The target is a bacterial polymerase nucleotidyl transferase domain-containing protein, shown here as what may be a single domain: MNKNEVMQLLNSLSPDYARFGVKSIGLFGSMARDEARIDSDIDILVEFKDTPTFDSYMNLKFYLEDLLGRNVDLVEKETLHPSLCSNVESELIEIAALPTVFRRHIGK

The starting design is a 63-residue minibinder: PKVRLVRISISKKGIFYLRLSDGTYPEFDVDDPDAVLEYIDDEDSIELIREWVRKYKEYRKRR

A model of the two together, with the target as the first chain:
Amino acid sequence: MNKNEVMQLLNSLSPDYARFGVKSIGLFGSMARDEARIDSDIDILVEFKDTPTFDSYMNLKFYLEDLLGRNVDLVEKETLHPSLCSNVESELIEIAALPTVFRRHIGK
Amino acid sequence: PKVRLVRISISKKGIFYLRLSDGTYPEFDVDDPDAVLEYIDDEDSIELIREWVRKYKEYRKRR
């Protein structure tokens, strides 16, 4: 499985991320760099709208693992140590669009 | 000022990552939370962290 296949699968869940309270989600690490080995964990960076419950955090992790057929190392953006942020951000591939249309301030 | 929990997550098989209100980012193994918990002043924060630790240990038994 390569980064394009991972991103295609992650984008397919775009309508479901709202029920997990997800504000943003993306791929980073060795898979994002096309350097993943066959048994590498998939590194996912998530930002929640509010602090999740344990159950909702683990349910998202399991949901992604079931989709991808691989272990997922789920990292919450707000707990990421600042010394690591620039490296993660430099390789981050975010979901192309999350449904935020209903929350836009401008309105249409 | 009370040191409280701002964010909590788990990564890499039971390593807890916290963001605290004093701007620190402590981490602990699920089996060794006490030193970090002693640093936190807010009772509600301590209870939330202990609930996550308990639930993760339950999950680990069922895997």
């Amino acid at each position: 499985m390569n980064k394009n296949e991972v991103m295609q699968l992650l984008n397919s869940l775009s309508p479901d991320y709202a029920r997990f309270g997800v504000k943003s989600i993306g791929l980073f690490g060795s898979m994002a760099r096309d350097e993943a080995r066959i048994d590498s964990d998939i590194d996912i960076l998530v930002e929640f709208k509010d602090t999740p419950t344990f159950d909702s955090y683990m349910n998202l992790k399991f949901y992604l693992e079931d989709l991808l057929g691989r272990n997922v190392d789920l990292v919450e953006k707000e707990t990421l140590h600042p010394s690591l942020c620039s490296n993660v951000e430099s390789e981050l591939i975010e979901i192309a669009a999350l449904p935020t249309v209903f929350r836009r301030h401008i309105g249409k | 000022p009370k040191v409280r929990l701002v964010r909590i997550s788990i990564s890499k098989k039971g390593i807890f990552y916290l963001r605290l209100s004093d701007g620190t980012y402590p981490e602990f193994d699920v089996d060794d939370p006490d030193a970090v918990l002693e640093y936190i002043d807010d009772e509600d924060s301590i209870e939330l962290i202990r609930e996550w630790v308990r639930k993760y240990k339950e999950y680990r038994k069922r895997r």

The site combines a largely hydrophobic patch (target P52, F54, Y57, M58 and F62) with an acidic stretch (target D73, E76 and E78) that runs on into T79 through P82. The binder's first strand lies across the site, its second helix covers the hydrophobic patch, and its loop residue Y25 rests by target H81. All structures are models, and every effect on binding is computed from them rather than measured.

The first mutant combines R7L and S11D in the first strand. R7 hydrogen-bonds to target T51 and packs against E78, while S11 hydrogen-bonds to target D73. It would seem that the pair lowers predicted affinity. L7 lies against target T51, E76 and E78, and D11 only grazes D73. Both hydrogen bonds are gone and the binder is more negative beside an acidic surface, but the two substitutions cannot be judged separately.

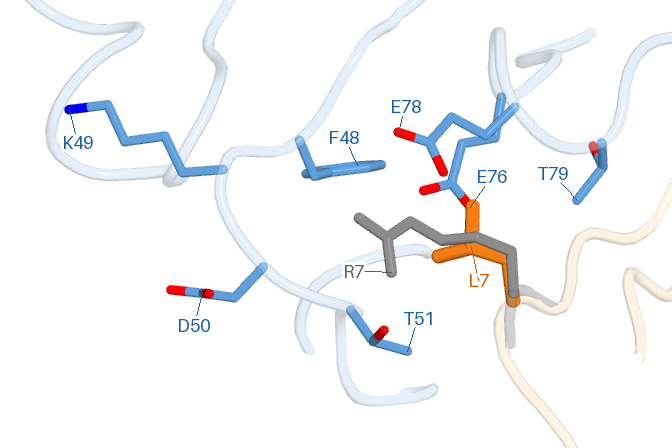
R7L near target T51, E76 and E78, with the old side chain gray, the new one orange and target residues blue. Here and below, any dashes link polar atoms that lie close in one sampled model; the text counts only contacts that most of the models share.

Again from the starting design, V6R and K12Q change a strand residue and a loop residue, which make backbone hydrogen bonds to target T51 and D73 respectively. The predicted outcome is a more stable complex, so this becomes the working design. Both backbone bonds survive, and Q12 also packs on target D73 and hydrogen-bonds to K61. Binder R7 gains contact with target E76, while R19 loses its salt bridge to E78. A neutral amide plausibly suits target K61 better than another lysine does, though V6R may share the credit.

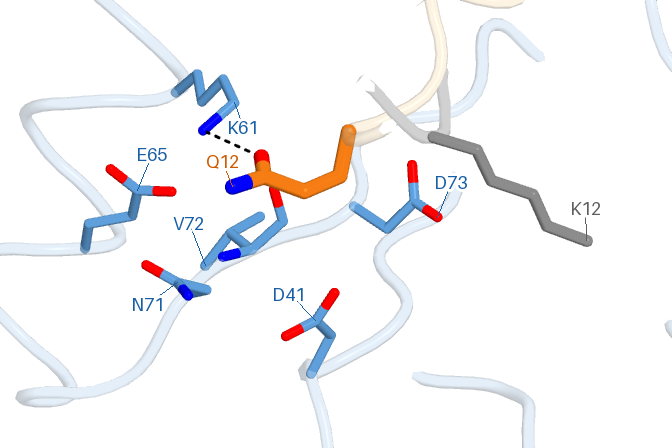
K12Q with target K61, V72 and D73.

R7G and Y25E come next. R7 now touches target T51, E76 and E78, forming a salt bridge with the last, and Y25 covers target T79 through P82. This mutant will presumably bind far more weakly than the working design. G7 hardly reaches the target, E25 keeps only H81, and Q12 loses its backbone bond to target D73. Giving up so much contact surface at once is the likely cause.

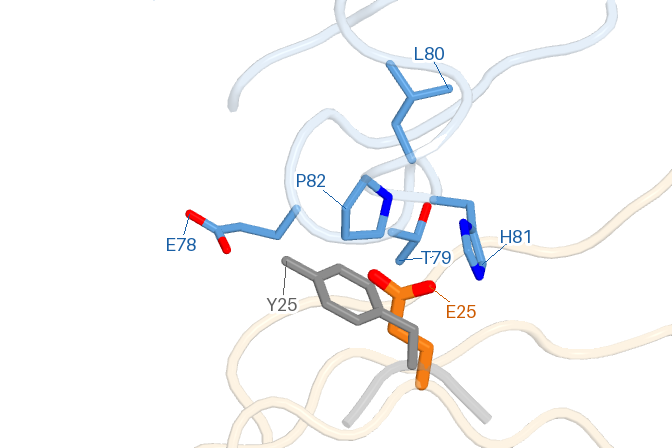
Y25E with target T79, L80, H81 and P82.

I8T alters a first-strand residue that only brushes target T51, Y57, E76 and T79. Bearing this substitution, the binder is predicted to bind much less strongly. T8 is similarly distant, but R6 loses its backbone bond to target T51. The isoleucine may hold the strand in place through hydrophobic packing within the binder.

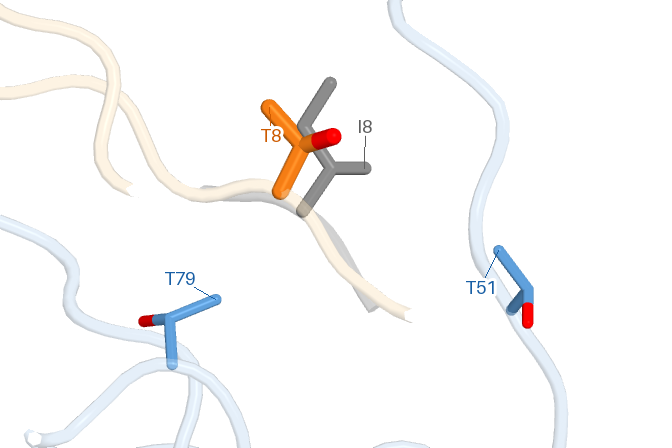
I8T with target T51 and T79.

R7E reverses the charge of the arginine that pairs with target E78. Relative to the working design, predicted binding deteriorates sharply. No reliable bound arrangement emerges, so there are no new contacts to read. Repulsion from target E76 and E78 is a reasonable inference.

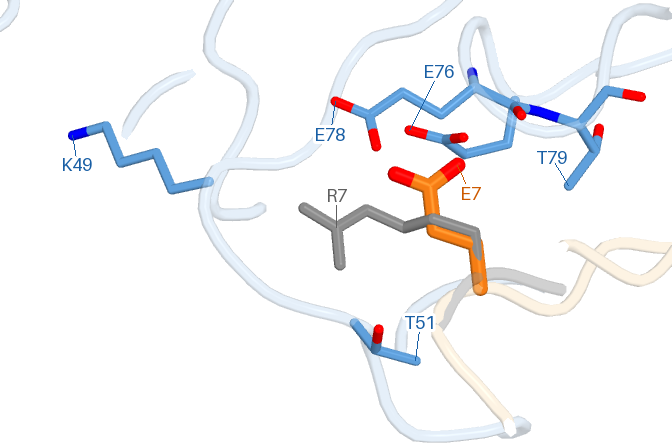
R7E laid onto the earlier design's pose, near target E76 and E78.

I10V shortens a first-strand residue that packs on target F54 and makes a backbone hydrogen bond to Y57. This appears to raise predicted affinity, and V10 joins the working design. The valine keeps the hydrogen bond and packs on target Y57 instead of F54. Being one carbon smaller while still branched, it may seat the strand more comfortably.

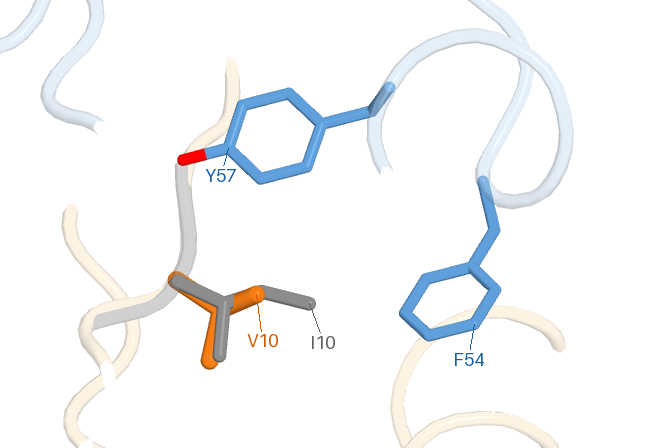
I10V with target F54 and Y57.

S11H enlarges the neighbouring serine, which by now scarcely touches target D73. The computed result is a strongly destabilized complex. H11 packs on target V75, R19 regains its salt bridge to E78, and Q12 bonds to the backbone of V72. However, Q12 loses target K61 and S9 loses E76, suggesting that the ring displaces better contacts than it makes.

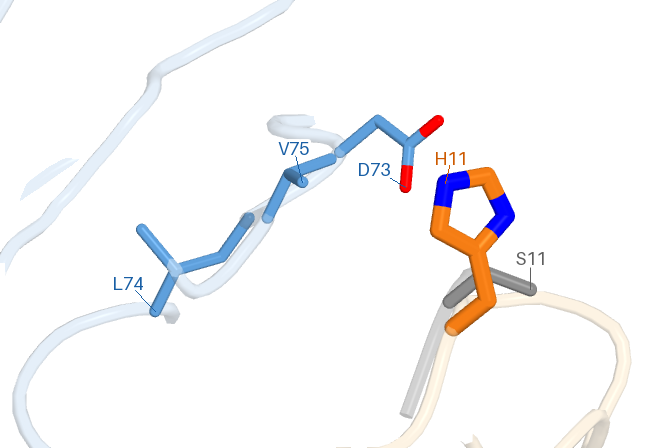
S11H with target D73, L74 and V75.

L18M changes a second-strand residue in marginal contact with target T79. The mutant is expected to bind about as well as the working design, which keeps L18. M18 is just as peripheral, so exchanging these similarly sized hydrophobic residues probably changes little at the interface.

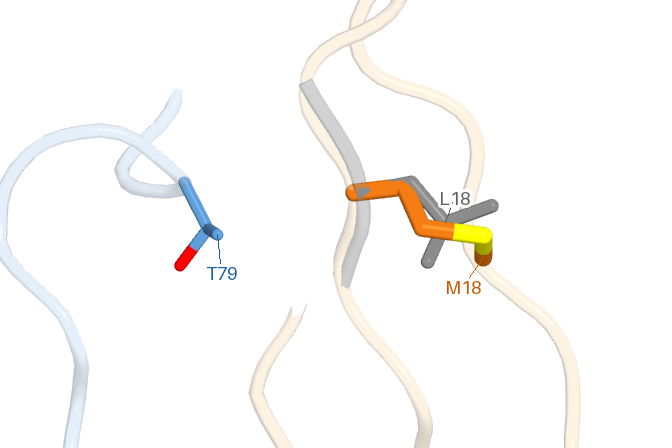
L18M with target T79.

Y17G removes the adjacent side chain, which also only skims target T79. With this substitution, the modelled binder binds less strongly. G17 stays at the margin, but binder S9 rearranges, trading its hydrogen bond to target T79 for bonds to Y57 and the E76 backbone, and losing its packing on Y57. The tyrosine may help to position the first strand.

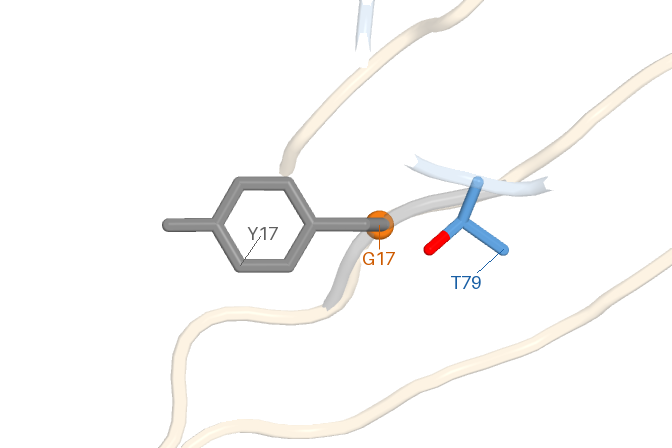
Y17G with target T79.

Y17V replaces the same peripheral tyrosine with a branched residue. Predicted binding again falls below that of the working design. V17 does pack on target T79, but S9 switches partners as before and also loses its packing on E76. Since valine favors strands, glycine's flexibility cannot explain both results, and the missing tyrosine side chain is the likelier cause.

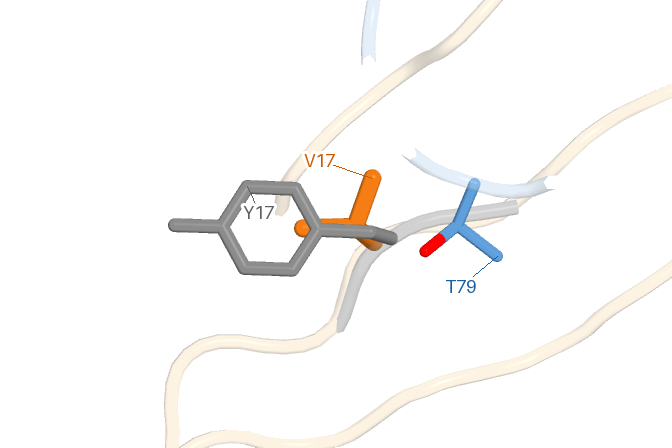
Y17V with target T79.

V10I and Y59F restore the isoleucine in place of the valine against target Y57, and remove the hydroxyl from a second-helix tyrosine lying on target M58 and F62. Together they seem to leave predicted affinity far lower. I10 returns to target F54, and F59 keeps the tyrosine's partners. Despite gains such as a salt bridge from R7 to target E76, S9 no longer packs on Y57 or E76, nor Q12 on D73. Undoing I10V probably costs something, but the share due to Y59F is unknown.

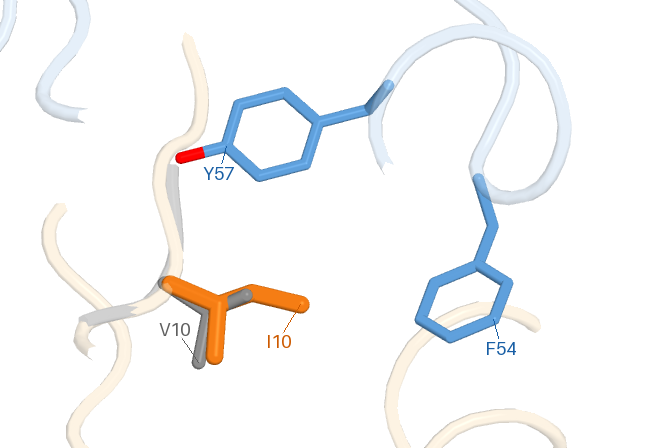
V10I with target F54 and Y57.

Y59F is then paired with S9D, which replaces the serine that packs on target Y57 and E76 and hydrogen-bonds to T79. The pair greatly destabilizes the modelled complex, and no trustworthy placement is found. A carboxylate beside target E76 is a plausible problem, but both mutants containing F59 fare badly, so neither substitution can be blamed alone.

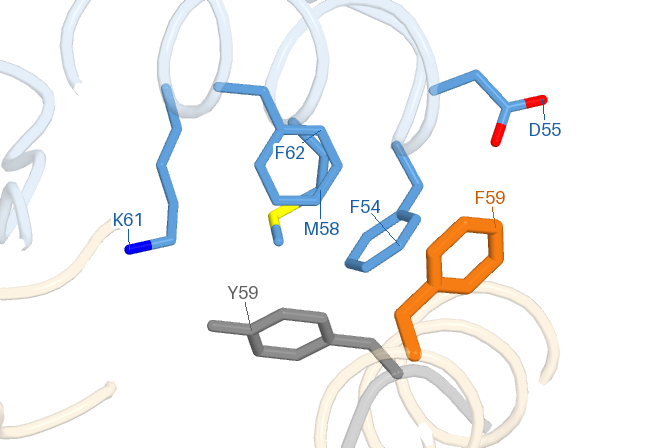
Y59F laid onto the earlier design's pose, near target M58 and F62.

I8N and R19K alter one residue in each of the first two strands. I8 lightly touches target T51, E76 and T79, and R19 lightly touches E78 and T79. The mutant is expected to show much weaker binding than the working design. K19 forms a salt bridge to target E78, but R7 loses its own, and S9 loses E76. N8 remains remote, and R6 loses its backbone bond to target T51. That echo of I8T points toward the polar residue at position 8, without clearing R19K.

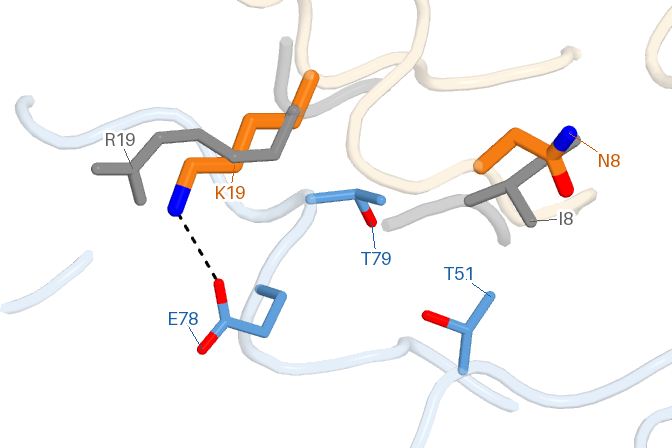
R19K and I8N with target T51, E78 and T79.

Q12Y replaces the loop glutamine that hydrogen-bonds to target K61 and sits against D73. Carrying it, the binder is predicted to bind far less strongly. Y12 retains the contacts with target D73 and packs on and hydrogen-bonds to D41, but gives up K61. That bond may matter, although the contacts alone hardly explain so large a drop.

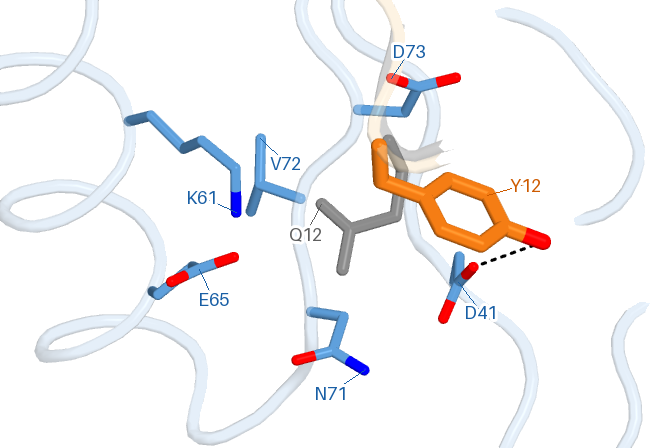
Q12Y with target D41, K61 and D73.

W52L shrinks the second-helix tryptophan that spans target P52, T53, F54 and Y57. Computed binding deteriorates greatly, and the binder has no dependable position on the target. Leucine is probably too small to cover this patch.

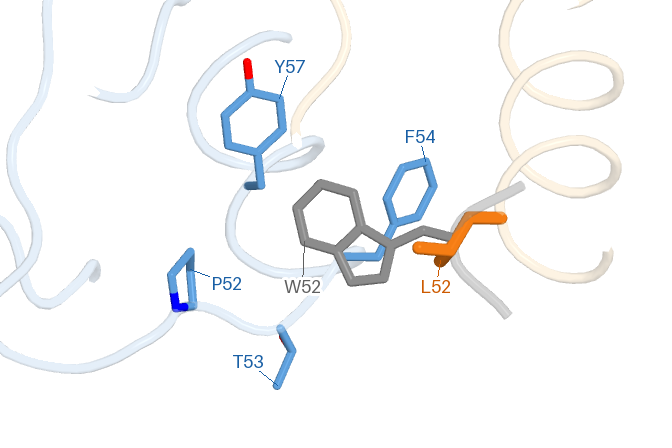
W52L with target P52, T53, F54 and Y57.

W52F puts a smaller aromatic ring in place of that same tryptophan. It would seem that this too leaves predicted affinity far lower, again without a reliable bound model. Aromatic character alone appears insufficient, and the breadth of the indole may be what counts.

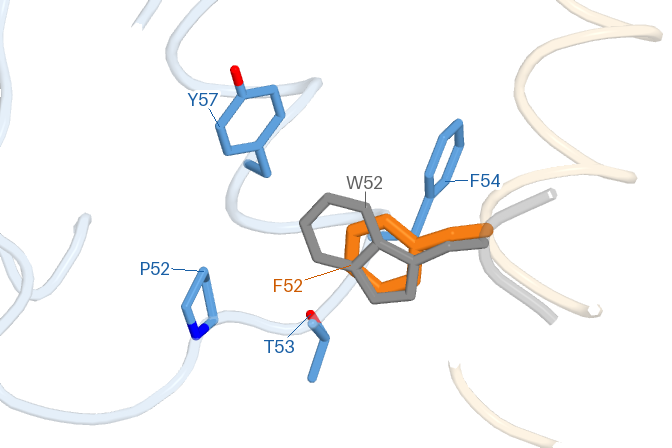
W52F with target P52, T53, F54 and Y57.

R7M removes the charge from the arginine, which at this stage packs on target E76 and E78 and forms a salt bridge with E78. The substitution is predicted to stabilize the complex and is carried into the working design. M7 lies against target T51, P52, E76, E78 and T79. Broader packing apparently outweighs the lost salt bridge. A long, flexible, neutral chain may reach further than leucine or glycine while avoiding the repulsion expected of glutamate.

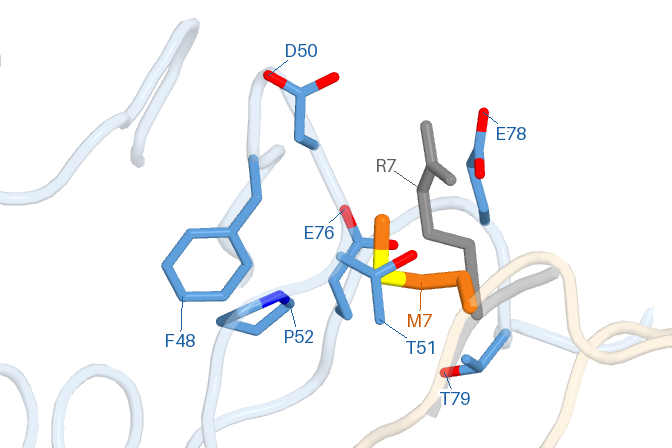
R7M with target T51, P52, E76, E78 and T79.

Y59I replaces the tyrosine on target M58 and F62 with an aliphatic residue. The mutant will presumably bind more weakly than the working design. I59 keeps target M58 and picks up F54 but loses F62, while S9 gains V75. The shorter side chain probably cannot replace the ring's packing against F62.

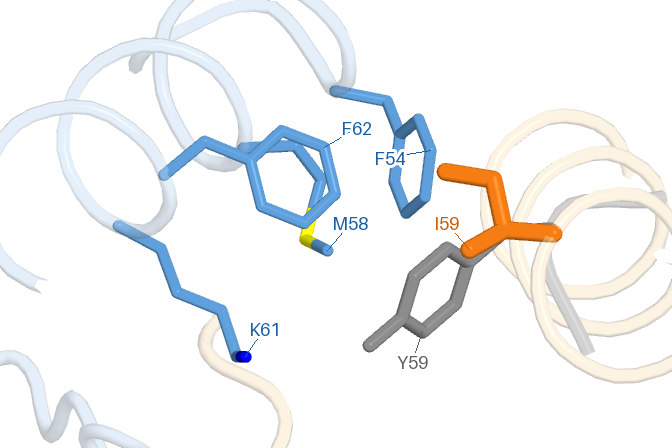
Y59I with target F54, M58 and F62.

The best design overall carries V6R, R7M, I10V and K12Q, and has a confidently modelled interface with much stronger predicted binding than the start: PKVRLRMISVSQKGIFYLRLSDGTYPEFDVDDPDAVLEYIDDEDSIELIREWVRKYKEYRKRR

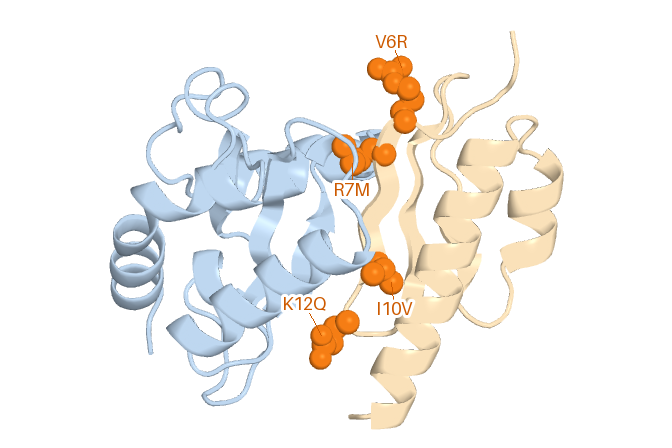
The final complex, with the target pale blue, the binder pale orange and side chains that differ from the start as orange spheres.

For this target, the predictions favor large aromatics on the binder's second helix: tryptophan at 52 over target P52 through Y57, and tyrosine at 59 against M58 and F62. Along the first strand and its loop, they favor methionine at 7, valine at 10 against target Y57, and glutamine at 12 within reach of K61. Backbone hydrogen bonds to target T51, Y57 and D73 run through this segment, and small serines at 9 and 11 are best retained. Binder Y25 on target T79 through P82, Y56 on F54, and K55 paired with D55 also carry the interface, though none is tested alone.

The predictions also favor keeping binder I8 and Y17, which make little direct contact but seem to support the strand, while position 18 tolerates methionine. They argue against acidic residues facing target D73, E76 and E78, bulky rings at binder positions 11 and 12, polar residues at 8, and smaller side chains at 52 and 59.